Client: The target is a helix-turn-helix transcriptional regulator from Pseudomonas.

Its sequence is: MARLEQIAPAPHPRAPATGGLCPRRERMVKQLILANLGDSLEVAELARACALSRSHFSRAFKCSTGLSPQEWIRQQRIQRAKELIIHSALSLTQISQECGFCDQAHFCHIFSRSEGVNPMTWRNHQLRVIAA

The starting minibinder is: MLSAEELAEVIRELARRYGLSPAQEYAFELFVRLYRRRRARLRRRGERPEEISEEEFREIFRRMFQGDGEEEVDDEEAIADVRRRFEELIA

Predicted complex (target, then binder):
């Protein structure tokens, strides 16, 4: 615990907004998440990299981005899945793996909650829009 | 081709050399692990991984190695050394 003072909040000299992550830490964390959407990445690891407790990090991240870390990660995974559905020949199983979902069933569930329809229906609708 | 133990040793050495806090050392290790995985994914897809530019690495270095409210470390030799090591670790 040699660096506890580095963790304790000094005057927050670079906080542009109340209680949020400073811009450098916010960019660092987003960079870490985006580089690793396809693998497991624990919120606790992100918090540790910021020298914050998990609960403090989650509140600060939500303050800065409007979403919890897990919600933000899920949103980015869905966006990447949409890109792969349109621009690649990958199966839904392969897309779920590439985007970090534990299996295709979980992927389809999360995708449907986010987009309102299952991935195959979404794909067919997008292809009809593109072809029109 | 560095093993996980060799990776940990290099990172530990860098932390000692540059006086990194436990959080800074962990952030560096996390970046190394994530960029190795990204490069592996790119290679599986037949894509050529690009080296991280000096400007991009300088941003990473500042975010990991310099604390908030501290003066910027302008040790260009340290930045170049850490960048070289980072590229080796993610190869």
């Amino acid at each position: 615990m040699a660096r506890l003072e580095q963790i304790a909040p000094a005057p927050h000299p670079r906080a542009p907004a109340t209680g949020g992550l400073c811009p450098r830490r916010e960019r660092m964390v987003k960079q870490l998440i985006l580089a690793n959407l396809g693998d497991s990445l624990e919120v606790a690891e992100l918090a540790r990299a910021c020298a914050l407790s998990r609960s403090h990090f989650s509140r600060a991240f939500k303050c800065s981005t409007g979403l919890s870390p897990q919600e933000w990660i899920r949103q980015q995974r869905i966006q990447r899945a949409k890109e792969l559905i349109i621009h690649s020949a990958l199966s839904l199983t392969q897309i779920s793996q590439e985007c970090g979902f534990c299996d295709q069933a979980h992927f389809c569930h999360i995708f449907s909650r986010s987009e309102g329809v299952n991935p195959m229906t979404w794909r067919n609708h997008q292809l009809r829009v593109i072809a029109a | 081709m560095l093993s996980a133990e060799e990776l940990a040793e290099v990172i530990r050495e860098l932390a000692r050399r540059y006086g990194l806090s436990p959080a800074q050392e962990y952030a560096f290790e996390l970046f190394v692990r994530l960029y190795r995985r990204r490069r592996a994914r790119l290679r599986r897809r037949g894509e050529r991984p690009e080296e991280i530019s000096e400007e991009e690495f300088r941003e990473i270095f500042r975010r990991m190695f310099q604390g908030d409210g501290e003066e910027e470390v302008d040790d260009e030799e340290a930045i170049a050394d850490v960048r070289r090591r980072f590229e080796e670790l993610i190869a």

Consultant: All structures and outcomes discussed here are computed predictions, plausible but not confirmed by measurement.

Client: What happens on changing the binder's alanine 23 to methionine and arginine 41 to leucine?

Consultant: The predicted effect is strongly negative. In the starting binder's second helix, Ala23 rests against target Ala51, while Arg41 forms a salt bridge with target Asp39 and a hydrogen bond to the backbone of target Ala35. The candidate has no reliable placement. Crowding by methionine or loss of arginine's polar contacts could be responsible.

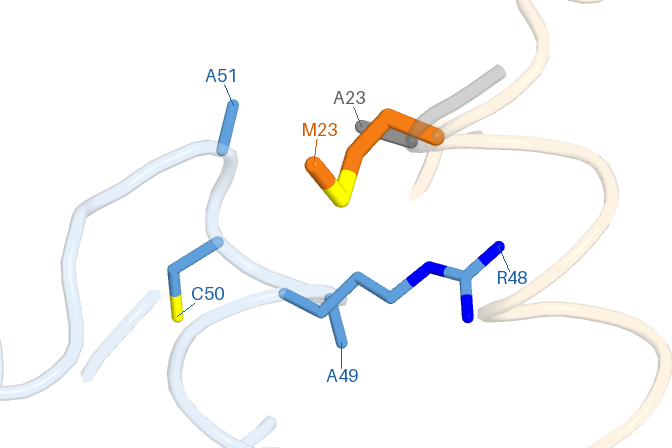
Binder alanine 23 to methionine, overlaid on the earlier pose near target Arg48, Ala49, Cys50 and Ala51, with the old side chain gray, the new one orange and target residues blue. Each close-up shows one of several predicted models, with close polar atoms joined by dashes; only those that persist from model to model count as bonds in the text.

Client: And isoleucine 90 to aspartate?

Consultant: The calculation disfavors it. Ile90, in the binder's fourth helix, has no stable contact with the target, and the candidate's docking is uncertain, so contacts offer no explanation. A charge replacing a hydrophobic side chain might disturb the binder's own fold.

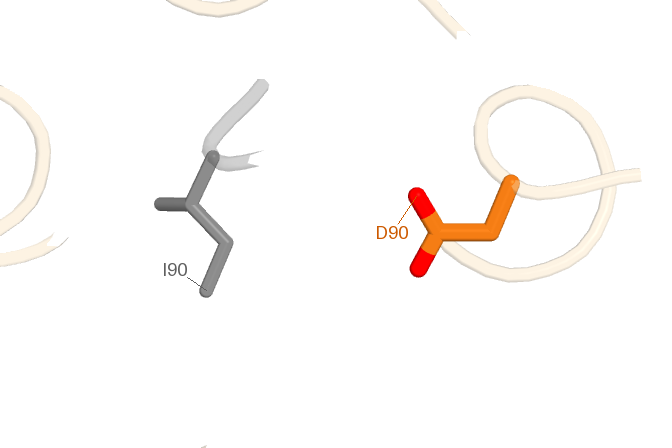
Binder isoleucine 90 to aspartate, overlaid on the earlier pose, with no target residue near enough to draw.

Client: How does aspartate 68 to tyrosine fare?

Consultant: It is predicted to destabilize the complex greatly. Asp68, in a binder loop, forms salt bridges with target Arg24 and Arg25. No dependable arrangement emerges with tyrosine, whose bulky, neutral ring is probably a poor replacement for an acid beside this positive patch.

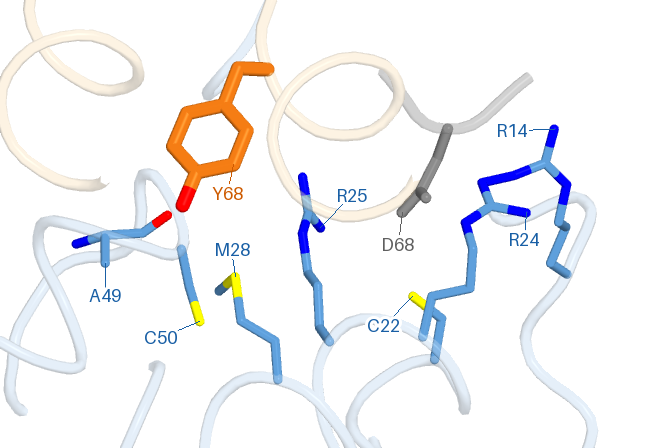
Binder aspartate 68 to tyrosine, overlaid on the earlier pose near target Cys22, Arg24, Arg25 and Met28.

Client: What about alanine 27 to valine?

Consultant: This is strongly disfavored by the calculation. Ala27, in the binder's second helix, only grazes target Ala49. The candidate cannot be placed with confidence, but valine's branched side chain may need more room than this spot offers, and it suits a helix less well.

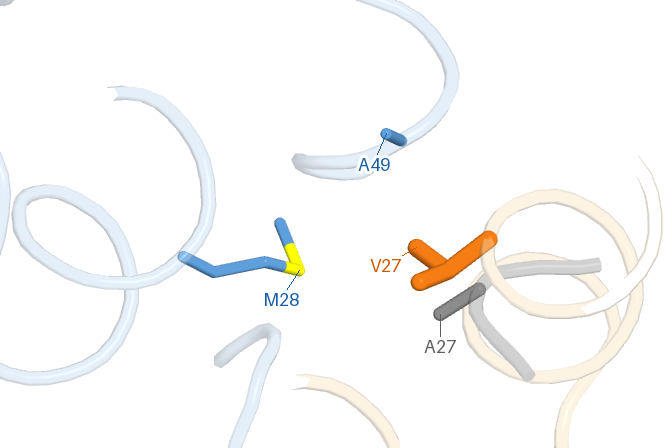
Binder alanine 27 to valine, with target Met28 and Ala49.

Client: What does arginine 38 to lysine do?

Consultant: The predicted effect is neutral, so the starting design stays. On the binder's second helix, Arg38 brushes target Ala35, and lysine similarly skims target Ala35 and Asp39. Keeping the charge at a marginal contact apparently changes little.

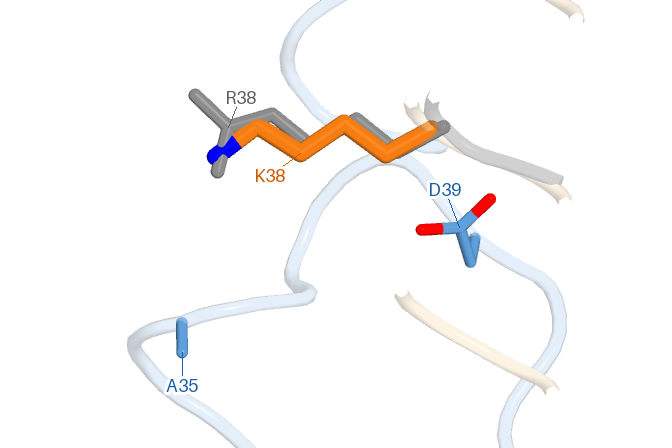
Binder arginine 38 to lysine near target Ala35 and Asp39, with the old binder overlaid on the new pose.

Client: And arginine 63 to serine?

Consultant: It is predicted to stabilize the complex greatly, and becomes the best design so far. Arg63, in the binder's third helix, lies against target Arg24, Arg27 and Met28, with its positive charge close to that of Arg27. Serine keeps the Met28 contact and hydrogen-bonds to target Gln31. Relief of repulsion and the new bond probably both help. Elsewhere, binder Arg41 gains a hydrogen bond to target Asn36.

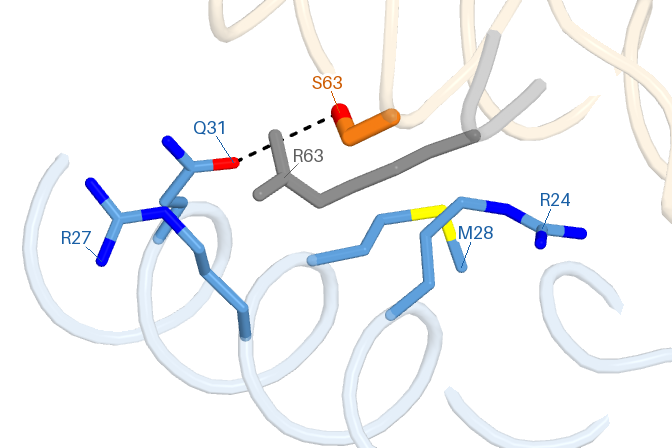
Binder arginine 63 to serine, with target Arg24, Arg27, Met28 and Gln31.

Client: What comes of leucine 7 to arginine with tyrosine 26 to phenylalanine?

Consultant: The predicted effect is positive, and both are carried forward. Position 7, in the binder's first helix, makes no lasting target contact either way. On its second helix, Phe26 packs against target Glu45, Arg48 and Ala49 as tyrosine does, but lacks the hydrogen bond to Glu45. The ring seems to matter more than the hydroxyl, though neither substitution can take the credit alone.

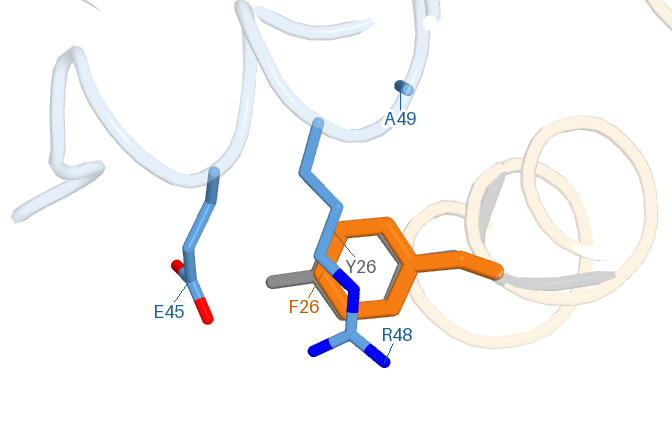
Binder tyrosine 26 to phenylalanine, with target Glu45, Arg48 and Ala49.

Client: How about leucine 34 to glycine?

Consultant: The calculation favors it, making this the best design so far. Leu34, in the binder's second helix, touches target Leu32, Asn36 and Leu41. Glycine gives up that packing, but the backbones of binder Gly34 and Leu30 now hydrogen-bond to target Asn36. Binder Phe31 meanwhile leaves target Met28 and Gln31. Glycine usually costs helix stability, but removing the side chain may let this helix settle closer to the target.

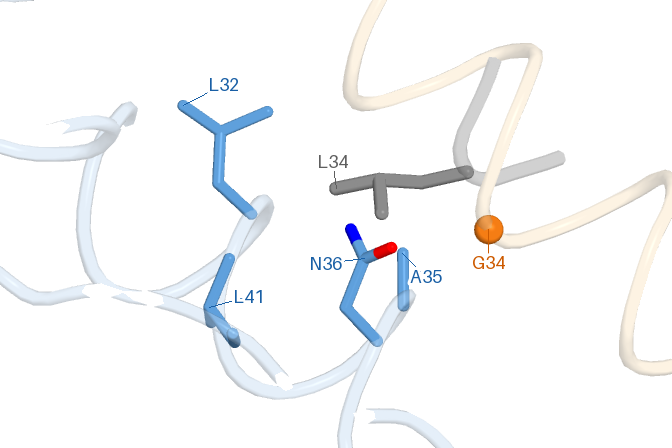
Binder leucine 34 to glycine, with target Leu32, Ala35, Asn36 and Leu41.

Client: What about glycine 34 to threonine with arginine 41 to lysine?

Consultant: Together they are predicted to destabilize the complex. Binder Thr34 leans on target Ala35 in place of the backbone bond to Asn36, and the binder shifts. Its Arg41 forms salt bridges with target Asp39 and Glu98, whereas lysine makes only glancing contacts. Either the added bulk or lysine's shorter reach could account for the decline.

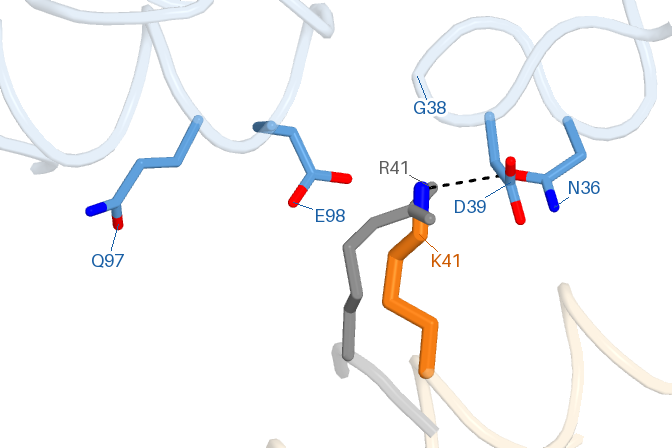
Binder arginine 41 to lysine, with target Asn36, Gly38, Asp39 and Glu98.

Client: And arginine 41 to methionine with arginine 45 to proline?

Consultant: Here the predicted effect is negative. Binder Met41 touches target Glu98 but cannot form salt bridges. Arg45, further along the same helix, lies against target Leu90 and Gln94 and pairs with Glu98, all of which proline loses. Lost charge pairing is a likely cause, and proline may also distort the helix.

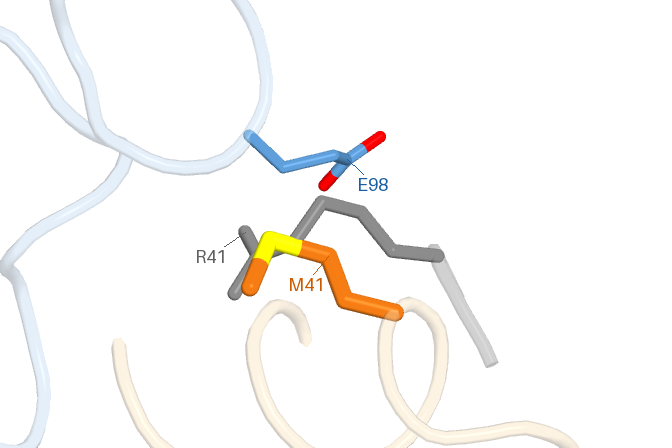
Binder arginine 41 to methionine near target Glu98, with the old binder overlaid on the new pose.

Client: How does alanine 27 to methionine do?

Consultant: It is disfavored by the calculation. Binder Ala27 now sits against target Met28, and methionine reaches target Leu32 as well. However, binder Ala23, Ile60 and Met64 lose their respective contacts with target Ala49, Gln31 and Met28. As with valine, a larger side chain here seems to interfere with the surrounding fit.

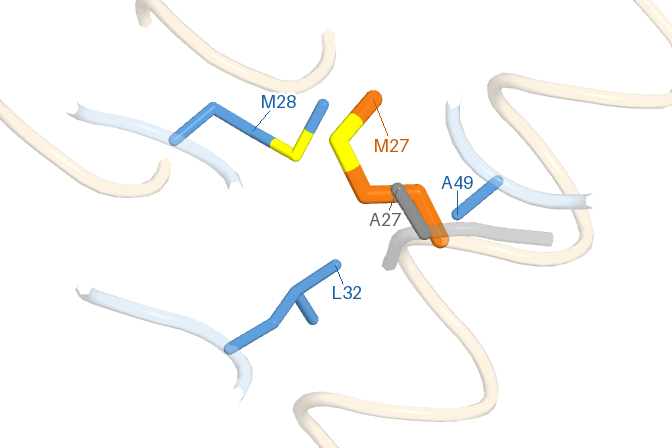
Binder alanine 27 to methionine, with target Met28, Leu32 and Ala49.

Client: What happens with isoleucine 60 to histidine?

Consultant: Predicted stability is essentially unchanged, and the substitution is not kept. Ile60, in the binder's third helix, rests on target Gln31. Histidine keeps that contact and adds a hydrogen bond, while binder Met64 loses target Met28. The gain and loss may cancel.

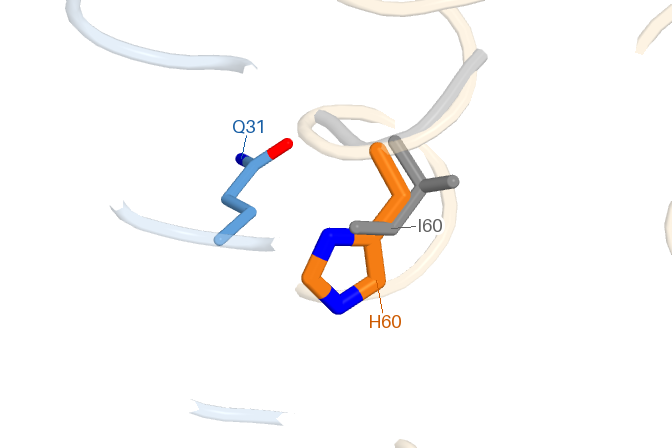
Binder isoleucine 60 to histidine, with target Gln31.

Client: And arginine 45 to histidine with glutamine 66 to aspartate?

Consultant: The calculation is indifferent, so neither is retained. Binder His45 stays against target Leu90 and Gln94 without the salt bridge to Glu98. In the binder's loop, Asp66 only grazes target Arg24, where Gln66 makes a backbone hydrogen bond. These bonds may be dispensable, or the substitutions may offset each other.

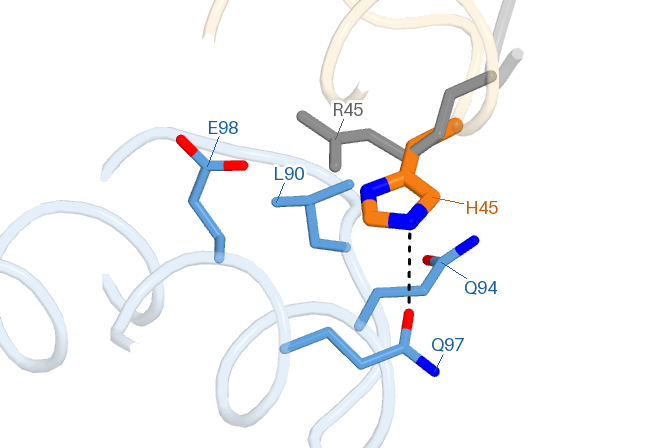
Binder arginine 45 to histidine, with target Leu90, Gln94, Gln97 and Glu98.

Client: What about glycine 67 to glutamine?

Consultant: The predicted effect is negligible, and glycine stays. Either residue in this binder loop makes only slight contact with target Arg24, so the added side chain appears to contribute little.

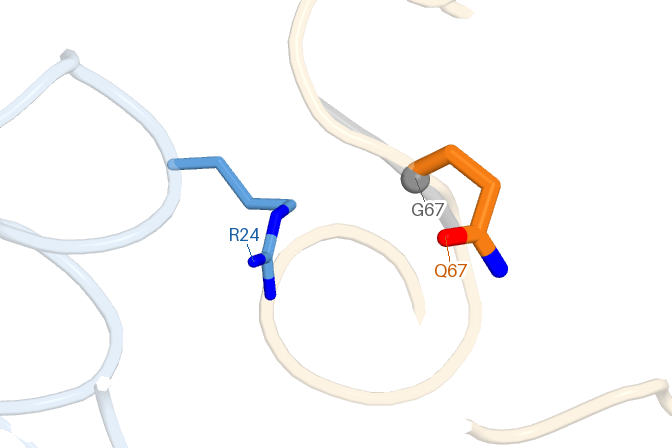
Binder glycine 67 to glutamine, with target Arg24.

Client: How does arginine 45 to tyrosine fare?

Consultant: It is neither favored nor disfavored by the calculation, so arginine remains. Binder Tyr45 preserves the packing against target Leu90 and Gln94, trading the Glu98 salt bridge for hydrogen bonds to target Gln97 and the Gln94 backbone. Binder Gly34 also loses its bond to target Asn36, suggesting that glycine's benefit does not rest on that bond alone.

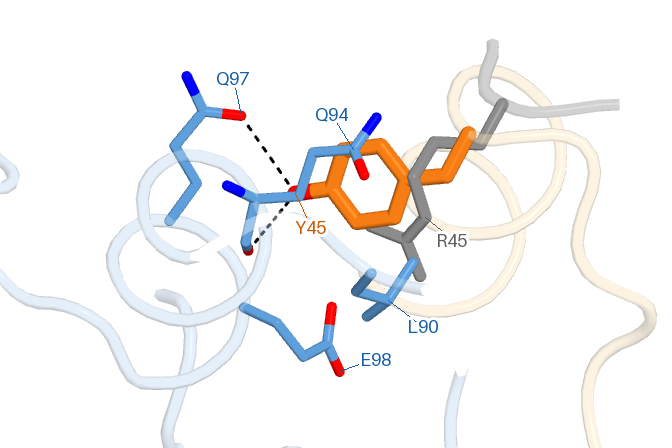
Binder arginine 45 to tyrosine, with target Leu90, Gln94, Gln97 and Glu98.

Client: What comes of leucine 30 to alanine with glycine 34 to aspartate?

Consultant: This candidate is predicted to destabilize the complex severely. Binder Leu30 packs against target Leu32 and Glu45 and, like Gly34, bonds to target Asn36 through its backbone. With no trustworthy structure for the candidate, the cause is inferred: alanine may remove useful packing, while aspartate adds bulk and negative charge near target Asp39.

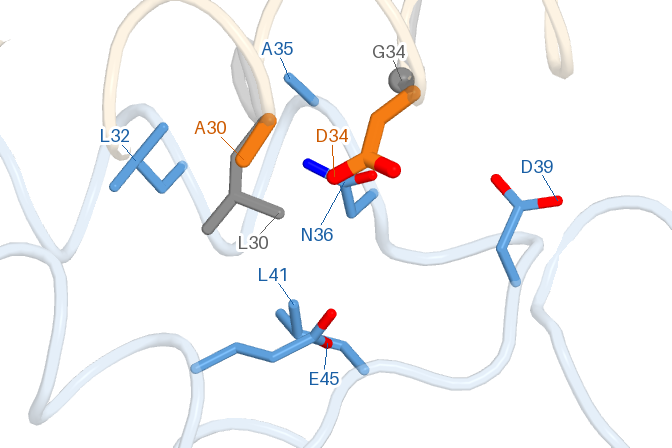
Binder leucine 30 to alanine and glycine 34 to aspartate, overlaid on the earlier pose near target Leu32, Asn36, Asp39 and Glu45.

Client: And tyrosine 35 to aspartate with arginine 45 to lysine?

Consultant: The prediction comes out about level, and neither is adopted. At position 35 in the binder's second helix, both residues merely brush target Ala35. Binder Lys45 keeps arginine's contacts with target Leu90, Gln94 and Glu98 and adds a hydrogen bond to Gln97, so it plausibly does the same job.

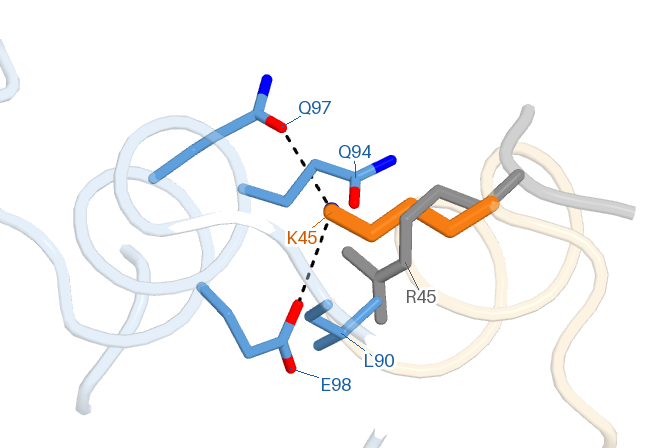
Binder arginine 45 to lysine, with target Leu90, Gln94, Gln97 and Glu98.

Client: What about glycine 34 to threonine with arginine 45 to phenylalanine?

Consultant: The pair has a negative predicted effect. Binder Thr34 presses against target Ala35 and Asn36, and the backbone bonds from binder positions 30 and 34 to Asn36 disappear. Binder Phe45 touches target Gln97 instead of Leu90, Gln94 and Glu98. Both threonine candidates fall behind, which hints at crowding, but neither isolates that substitution.

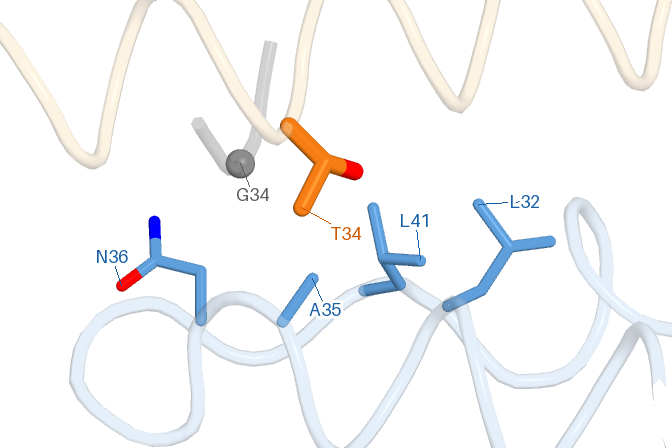
Binder glycine 34 to threonine, with target Leu32, Ala35, Asn36 and Leu41.

Client: Which design is best overall?

Consultant: The one combining leucine 7 to arginine, tyrosine 26 to phenylalanine, leucine 34 to glycine and arginine 63 to serine. The calculation strongly favors it over the start, and its interface is confidently predicted.

Its sequence is: MLSAEERAEVIRELARRYGLSPAQEFAFELFVRGYRRRRARLRRRGERPEEISEEEFREIFRSMFQGDGEEEVDDEEAIADVRRRFEELIA

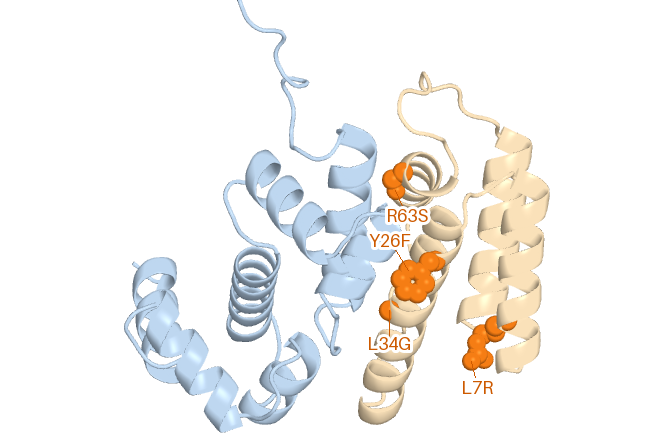
The whole final complex, with the target pale blue, the binder pale orange and side chains that differ from the start as orange spheres.

Client: What does this target want from a binder?

Consultant: The predictions favor an interface carried by the binder's second helix, with an aromatic ring at 26 against target Glu45, Arg48 and Ala49, and leucine at 30 against target Leu32. They favor small residues alongside, namely alanine at 27, glycine at 34 and perhaps alanine at 23. Binder Arg41 suits the target's acidic Asp39 and Glu98, although positions 23, 26, 30 and 41 are judged only from paired substitutions. Binder position 45 appears to tolerate varied side chains that stay against target Leu90 and Gln94.

Near the target's Arg24, Arg25 and Arg27, the predictions favor a small polar residue at binder position 63 and an acid at 68. In the binder, they argue against positive charge at 63, added bulk at 27 or 34, loss of the charges at 41 and 68, and aspartate at 90, even though that position lies away from the target.